A nanobody against a pentapeptide repeat protein

The starting design is a 113-residue nanobody that sits against a stretch of loops and a neighboring helix on a pentapeptide repeat-containing protein from Chromatiales. Every structure and outcome here is a computed view of the interface, with no laboratory measurement behind it.

Target: MPNEDQLIQFLYHGDFENFNKALEQMASRSIRGANLCGLDLRQLDAAGLDMRDCHLRRSDLRGLDLSTALLDGASIGGAKISGTLFPKNLGAEEINLSLVHGTRLRTIED

Starting nanobody: DVQLQASGGGSVQAGGSLRLSCVASQNISRFYYLGWYRQVPGSQRERVALIVRDITKYAGSVEGRFTISRDNAKNSIYLQMNNLKPEDSAVYYCRAINTEGYWGQGTQVTVSS

Computed backbone of the complex, before any changes:
Amino acid sequence: MPNEDQLIQFLYHGDFENFNKALEQMASRSIRGANLCGLDLRQLDAAGLDMRDCHLRRSDLRGLDLSTALLDGASIGGAKISGTLFPKNLGAEEINLSLVHGTRLRTIED
Amino acid sequence: DVQLQASGGGSVQAGGSLRLSCVASQNISRFYYLGWYRQVPGSQRERVALIVRDITKYAGSVEGRFTISRDNAKNSIYLQMNNLKPEDSAVYYCRAINTEGYWGQGTQVTVSS
């Protein structure tokens, strides 16, 4: 069975086909805490993906559908986000703060 | 510890309908990810329908024909499959994820021409 280190290596090599195959073989869909800084993630299947605590500084997220991803604690300083869909429980102010200052994202709880 | 029991499969002619059920041994409101997958022998499992929180998503090949739903009171997840085609023949599996992920055992769907 693949482990989280093998999953991350697929992303480092831009091998989204094998990333998606490996991810669907695992019990959960998680890359929590992964260092993804500077990566081109535009081909990522982020549906229901646990990306909490991920480091996404200077990554390319353009056009990515993150609306169902878990993003608590992730940081997106300097990321490219044109056309990116974010979860509804992340406010525009929080997203902008993380983009500009690299702060960790905090979701809005009821 | 969490068990998922899928049922409702069977044989049907093309154009027909089936409704799959998946009953969980625990309260399904605990899971943020509920899905149905299918697998043809020799291929990997394919995600066909998904509920994440309150958002549903479908594979392009089944959109408009399949509907995923849940009934929290019955701890059940459903897949209503309409206008079935021979290419929909597969073993169907339900999946639920919170901190950990769980798979149901499969239920066979066979669609004849």

Numbering runs sequentially along each chain, with no antibody scheme. In the binder's CDR1, Y32 lies on target G48 and L70, and Y33 on target R29 and G48. In CDR2, V52 and I55 meet target T68, while K57 pairs with target D65. CDR3 brings I97 against target S28 and R29, and R95 joins framework Y37 and R47 around target E24. Edits always refer to the binder.

We begin with Y33H, and the modelled interface deteriorates sharply. The tyrosine rested on target R29 and G48, whereas with histidine the complex cannot be placed reliably. The smaller, more polar ring may cover that surface poorly.

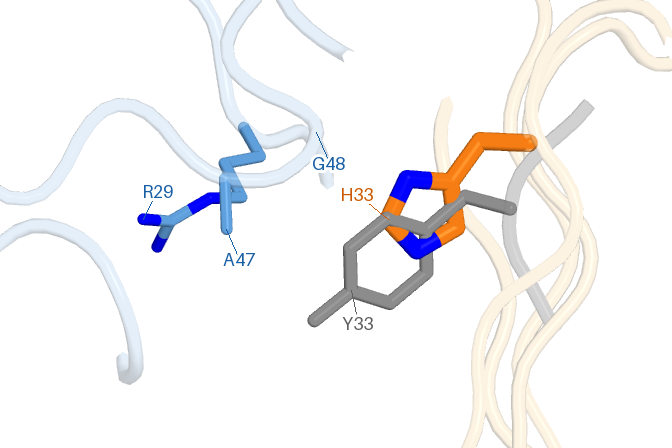
Y33H near target R29, A47 and G48, with the old side chain gray, the new one orange and target residues blue. Each close-up shows one of several predicted models, with close polar atoms joined by dashes; a bond that most other predictions lack is treated as absent in the text.

V52H/G101V scores far below the starting design, again with no dependable pose. V52 lay against target G48 and T68, and CDR3's G101 only grazed target A27 and S28. Both edits add bulk, so either could crowd the site.

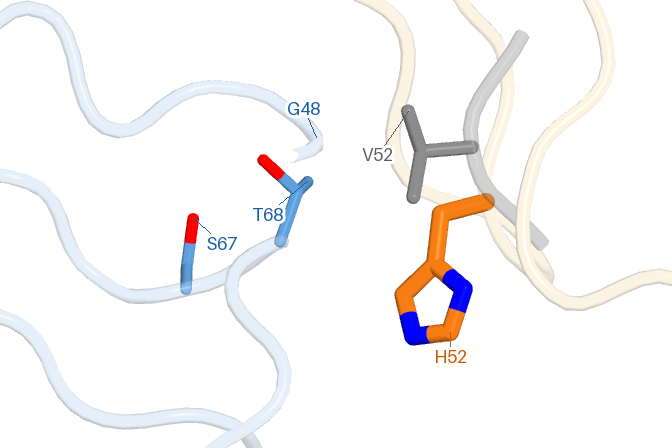
V52H beside target G48, S67 and T68.

I55L is predicted to be deleterious. Isoleucine sat against target T68, while leucine merely brushes S67 and T68. The two are the same size, so the position of the branch probably matters.

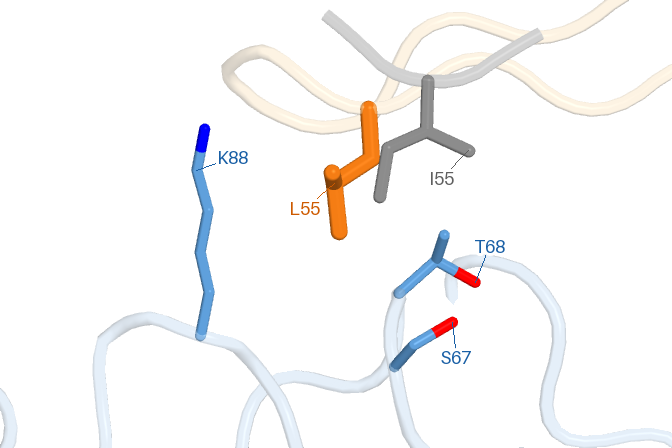
I55L with target S67, T68 and K88.

With I97V/T99R, the modelled interface deteriorates. The shorter valine loses steady contact with target S28 and R29, and arginine skims target S28 just as threonine did. Lost packing could be responsible, as could extra positive charge near an arginine-rich surface.

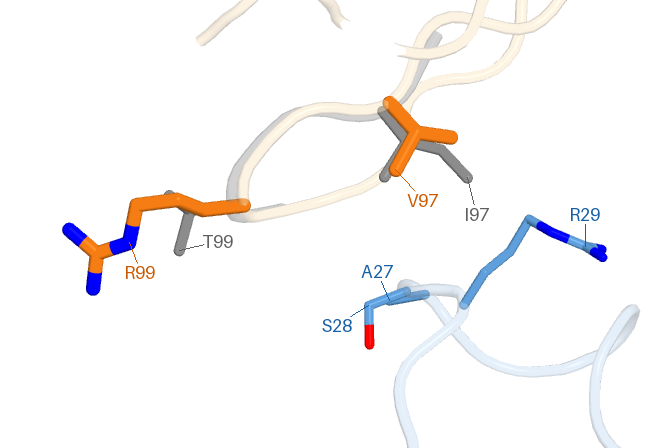
I97V/T99R near target A27, S28 and R29.

Y32I/I55F is predicted to be neutral, so the starting design remains the running best. I32 keeps target L70 but gives up the tyrosine's packing and backbone hydrogen bond at G48, while F55 moves from target T68 to K88 and N89. Binder L50 and V52 gain packing as Y37 and R95 lose contacts with target E24, so gains and losses may cancel.

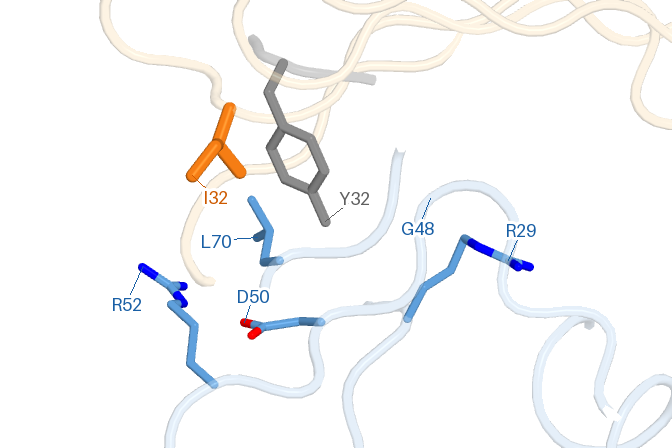
Y32I among target R29, G48, D50, R52 and L70.

Next comes Y32W, and the modelled interface improves. Tryptophan gives up the hydrogen bond to target G48 but spreads across G48, L49, D50 and L70. Broad coverage seems to be worth more here than that bond, and this becomes the running best.

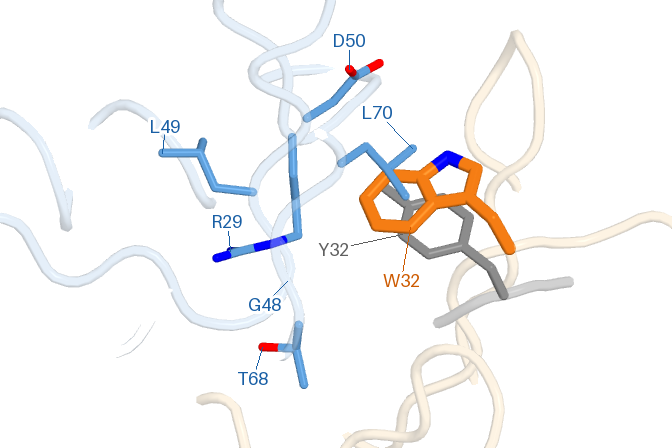
Y32W with target G48, L49, D50 and L70.

R95K/T99D is predicted to be beneficial, and both edits are carried forward. Lysine drops the arginine's salt bridge to target E24 and its close approach to the like-charged R29, and hydrogen-bonds to the target backbone at M26 and A27. Binder Y37 gains a hydrogen bond to target R29. Neither residue at binder position 99 makes steady contact. Less repulsion is a plausible explanation, though the credit cannot be divided.

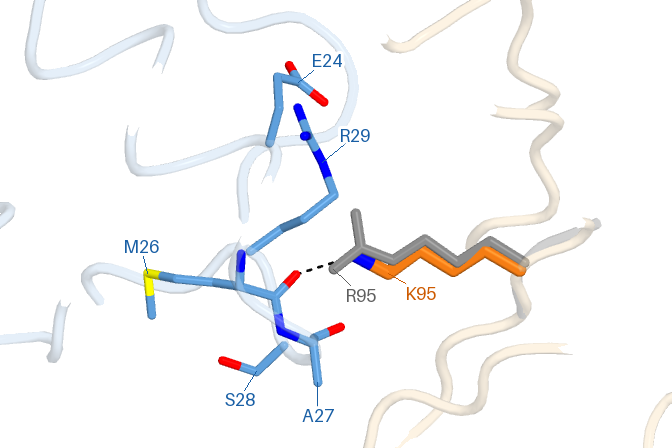
R95K beside target E24, M26, A27 and R29.

W32R/I55V scores far below the running best. The new arginine keeps target L70 and hydrogen-bonds to the S28 backbone, but abandons G48 and D50 and approaches target R52. Valine holds target T68 and loses S67. Reduced packing and charge repulsion probably both contribute.

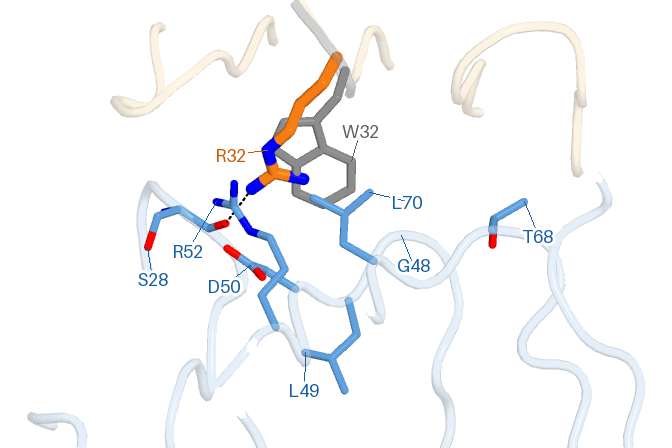
W32R near target S28, G48, D50, R52 and L70.

With Y33V/K95R, the modelled interface deteriorates severely and no reliable pose emerges. The pair removes the ring lying on target R29 and G48, along with the lysine at the M26 and A27 backbone. Arginine was compatible with a pose earlier, which makes the valine the likelier cause.

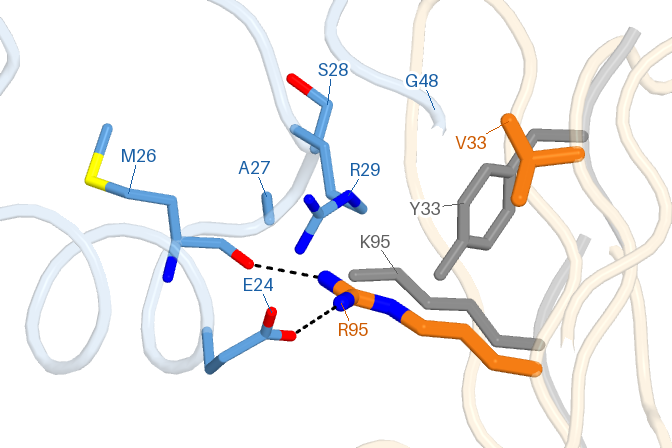
Y33V/K95R with target M26, A27, R29 and G48.

Y33W/V52I is predicted to be strongly deleterious. W33 meets target R29 and G48 as tyrosine did, and I52 extends from target T68 to A47 and G48. However, binder W32, Y37 and L50 each lose a contact, suggesting that the added bulk displaces neighbors.

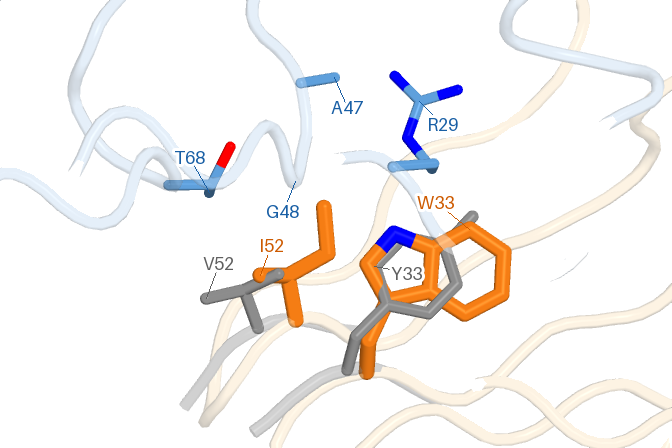
Y33W/V52I against target R29, A47, G48 and T68.

L50M/I97V scores above the running best and replaces it. The edited positions keep their partners: target A47 and T68 for CDR2's M50, and target R29 for V97. Elsewhere, binder W32 regains target L49 and binder D99 forms a salt bridge with target R52, although binder R47 loses its bridge to target D45 and K95 nears target R29. Flexible methionine may let the surfaces settle together, but neither edit is isolated. I97V also appeared in an unfavorable pair, so its own effect is unclear.

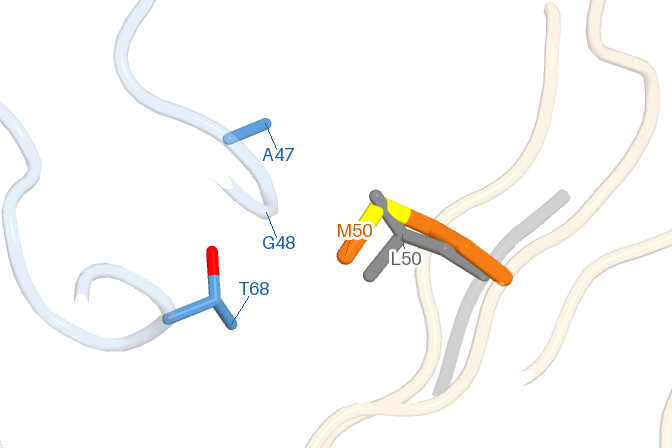
L50M beside target A47, G48 and T68.

After M50Y, the modelled interface deteriorates sharply. Tyrosine keeps target A47 and T68 and even hydrogen-bonds to T68, while binder I55 slips off target S67. These contacts hardly explain so large a drop; the rigid ring may be too big for the space.

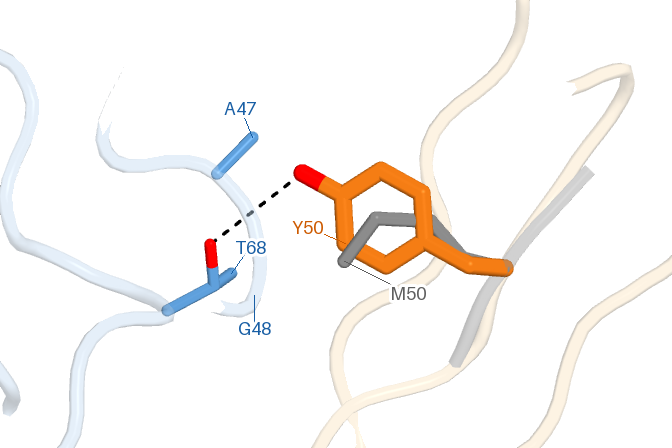
M50Y beside target A47, G48 and T68.

K57T is predicted to be deleterious. Lysine lay along target A47 and formed a salt bridge with D65, and threonine holds neither. The position appears to need length, positive charge or both.

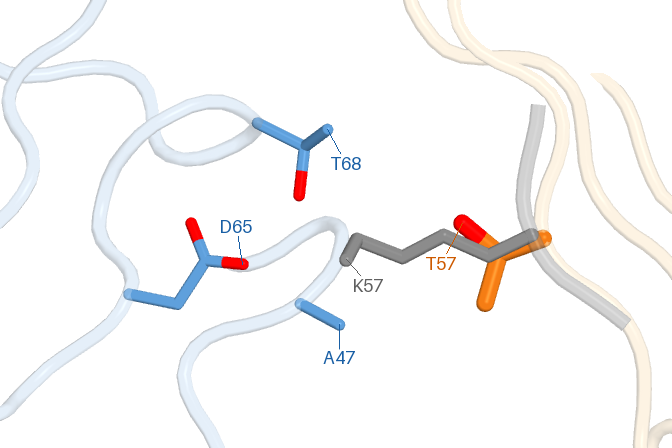
K57T near target A47, D65 and T68.

W32Y/D99R scores far below the running best. Tyrosine recovers the backbone hydrogen bond to target G48 but uncovers L49 and D50. At binder position 99, a salt bridge to target R52 gives way to an arginine close to target R32. This undoes a beneficial edit and probably adds repulsion.

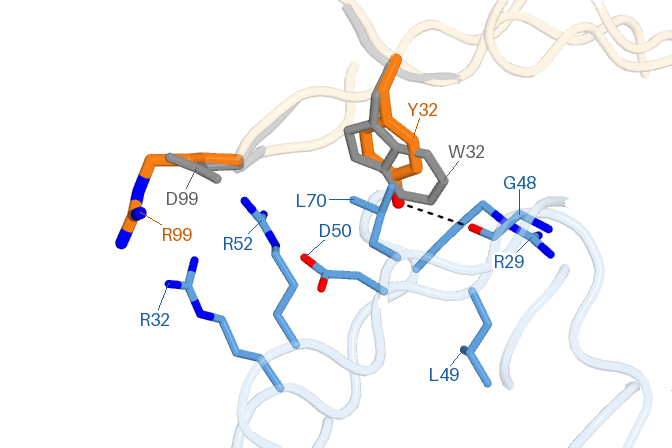
W32Y/D99R among target R32, G48, L49, D50, R52 and L70.

With Y33W/I55V, the modelled interface deteriorates. Tryptophan retains the tyrosine's contacts with target R29 and G48, but valine loses target S67 and binder M50 comes off target T68. A larger ring seems able to preserve the pose, though it shows no benefit in either pairing.

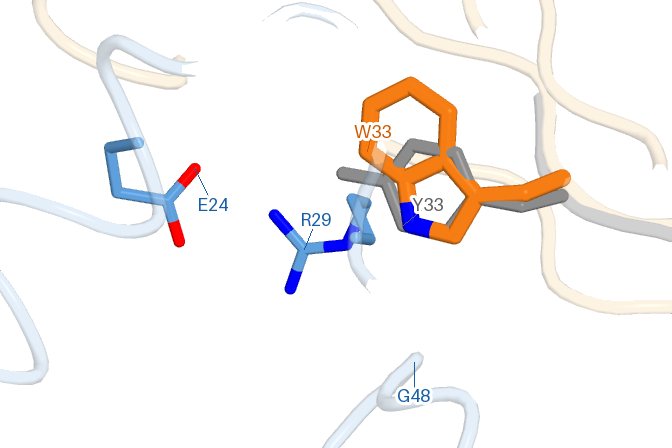
Y33W with target E24, R29 and G48.

Y33P is predicted to be strongly deleterious, leaving the binder's placement uncertain. Proline removes the aromatic face from target R29 and G48 and may also distort the binder's backbone.

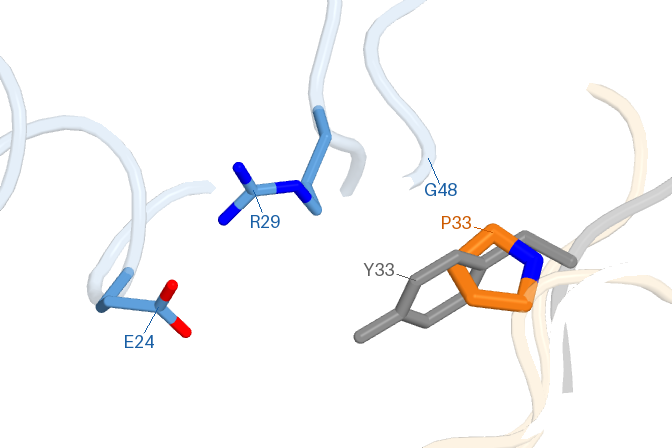
Y33P with target E24, R29 and G48.

Y33R/K57E scores far below the running best and yields no trustworthy pose. Arginine replaces the ring that lay on target R29, and glutamate replaces the lysine that paired with target D65. In the earlier pose, each would face a like charge, so either could be responsible.

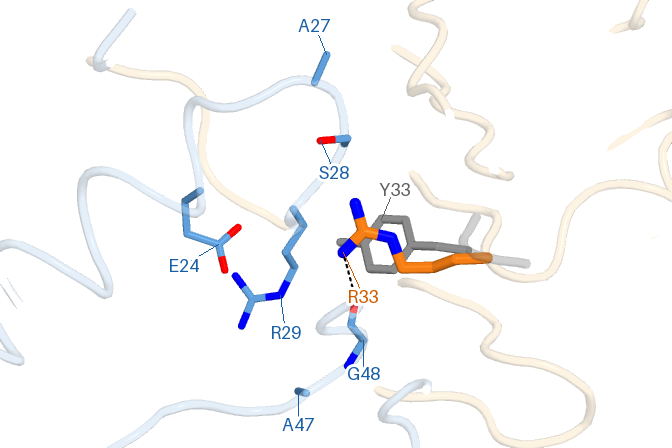
Y33R near target E24, R29, A47 and G48.

The best design overall is Y32W/L50M/R95K/I97V/T99D. It scores far above the start, and its interface is predicted with confidence.

Final nanobody: DVQLQASGGGSVQAGGSLRLSCVASQNISRFWYLGWYRQVPGSQRERVAMIVRDITKYAGSVEGRFTISRDNAKNSIYLQMNNLKPEDSAVYYCKAVNDEGYWGQGTQVTVSS

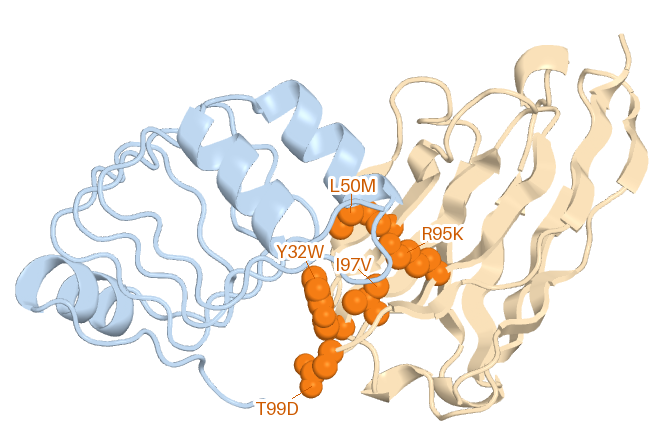
The final complex, with the target pale blue, the binder pale orange and side chains that differ from the start as orange spheres.

For this target, the predictions favor large aromatics in CDR1: tryptophan at binder position 32, covering target G48 to D50 and L70, and tyrosine at 33, lying on target R29 and G48. In CDR2 they favor compact or flexible hydrophobics around target T68, namely binder M50, V52 and I55, with K57 reaching target D65. In CDR3 the favored combination is K95 at the target's M26 and A27 backbone, a small hydrophobic at 97 against target R29, and D99 opposite target R52. Framework Y37 and R47 hold target E24 throughout the designs carried forward. The predictions argue against losing the tyrosine at binder position 33, putting a bulky ring at 50, shortening the lysine at 57, or bringing new arginines toward target R29, R32 and R52.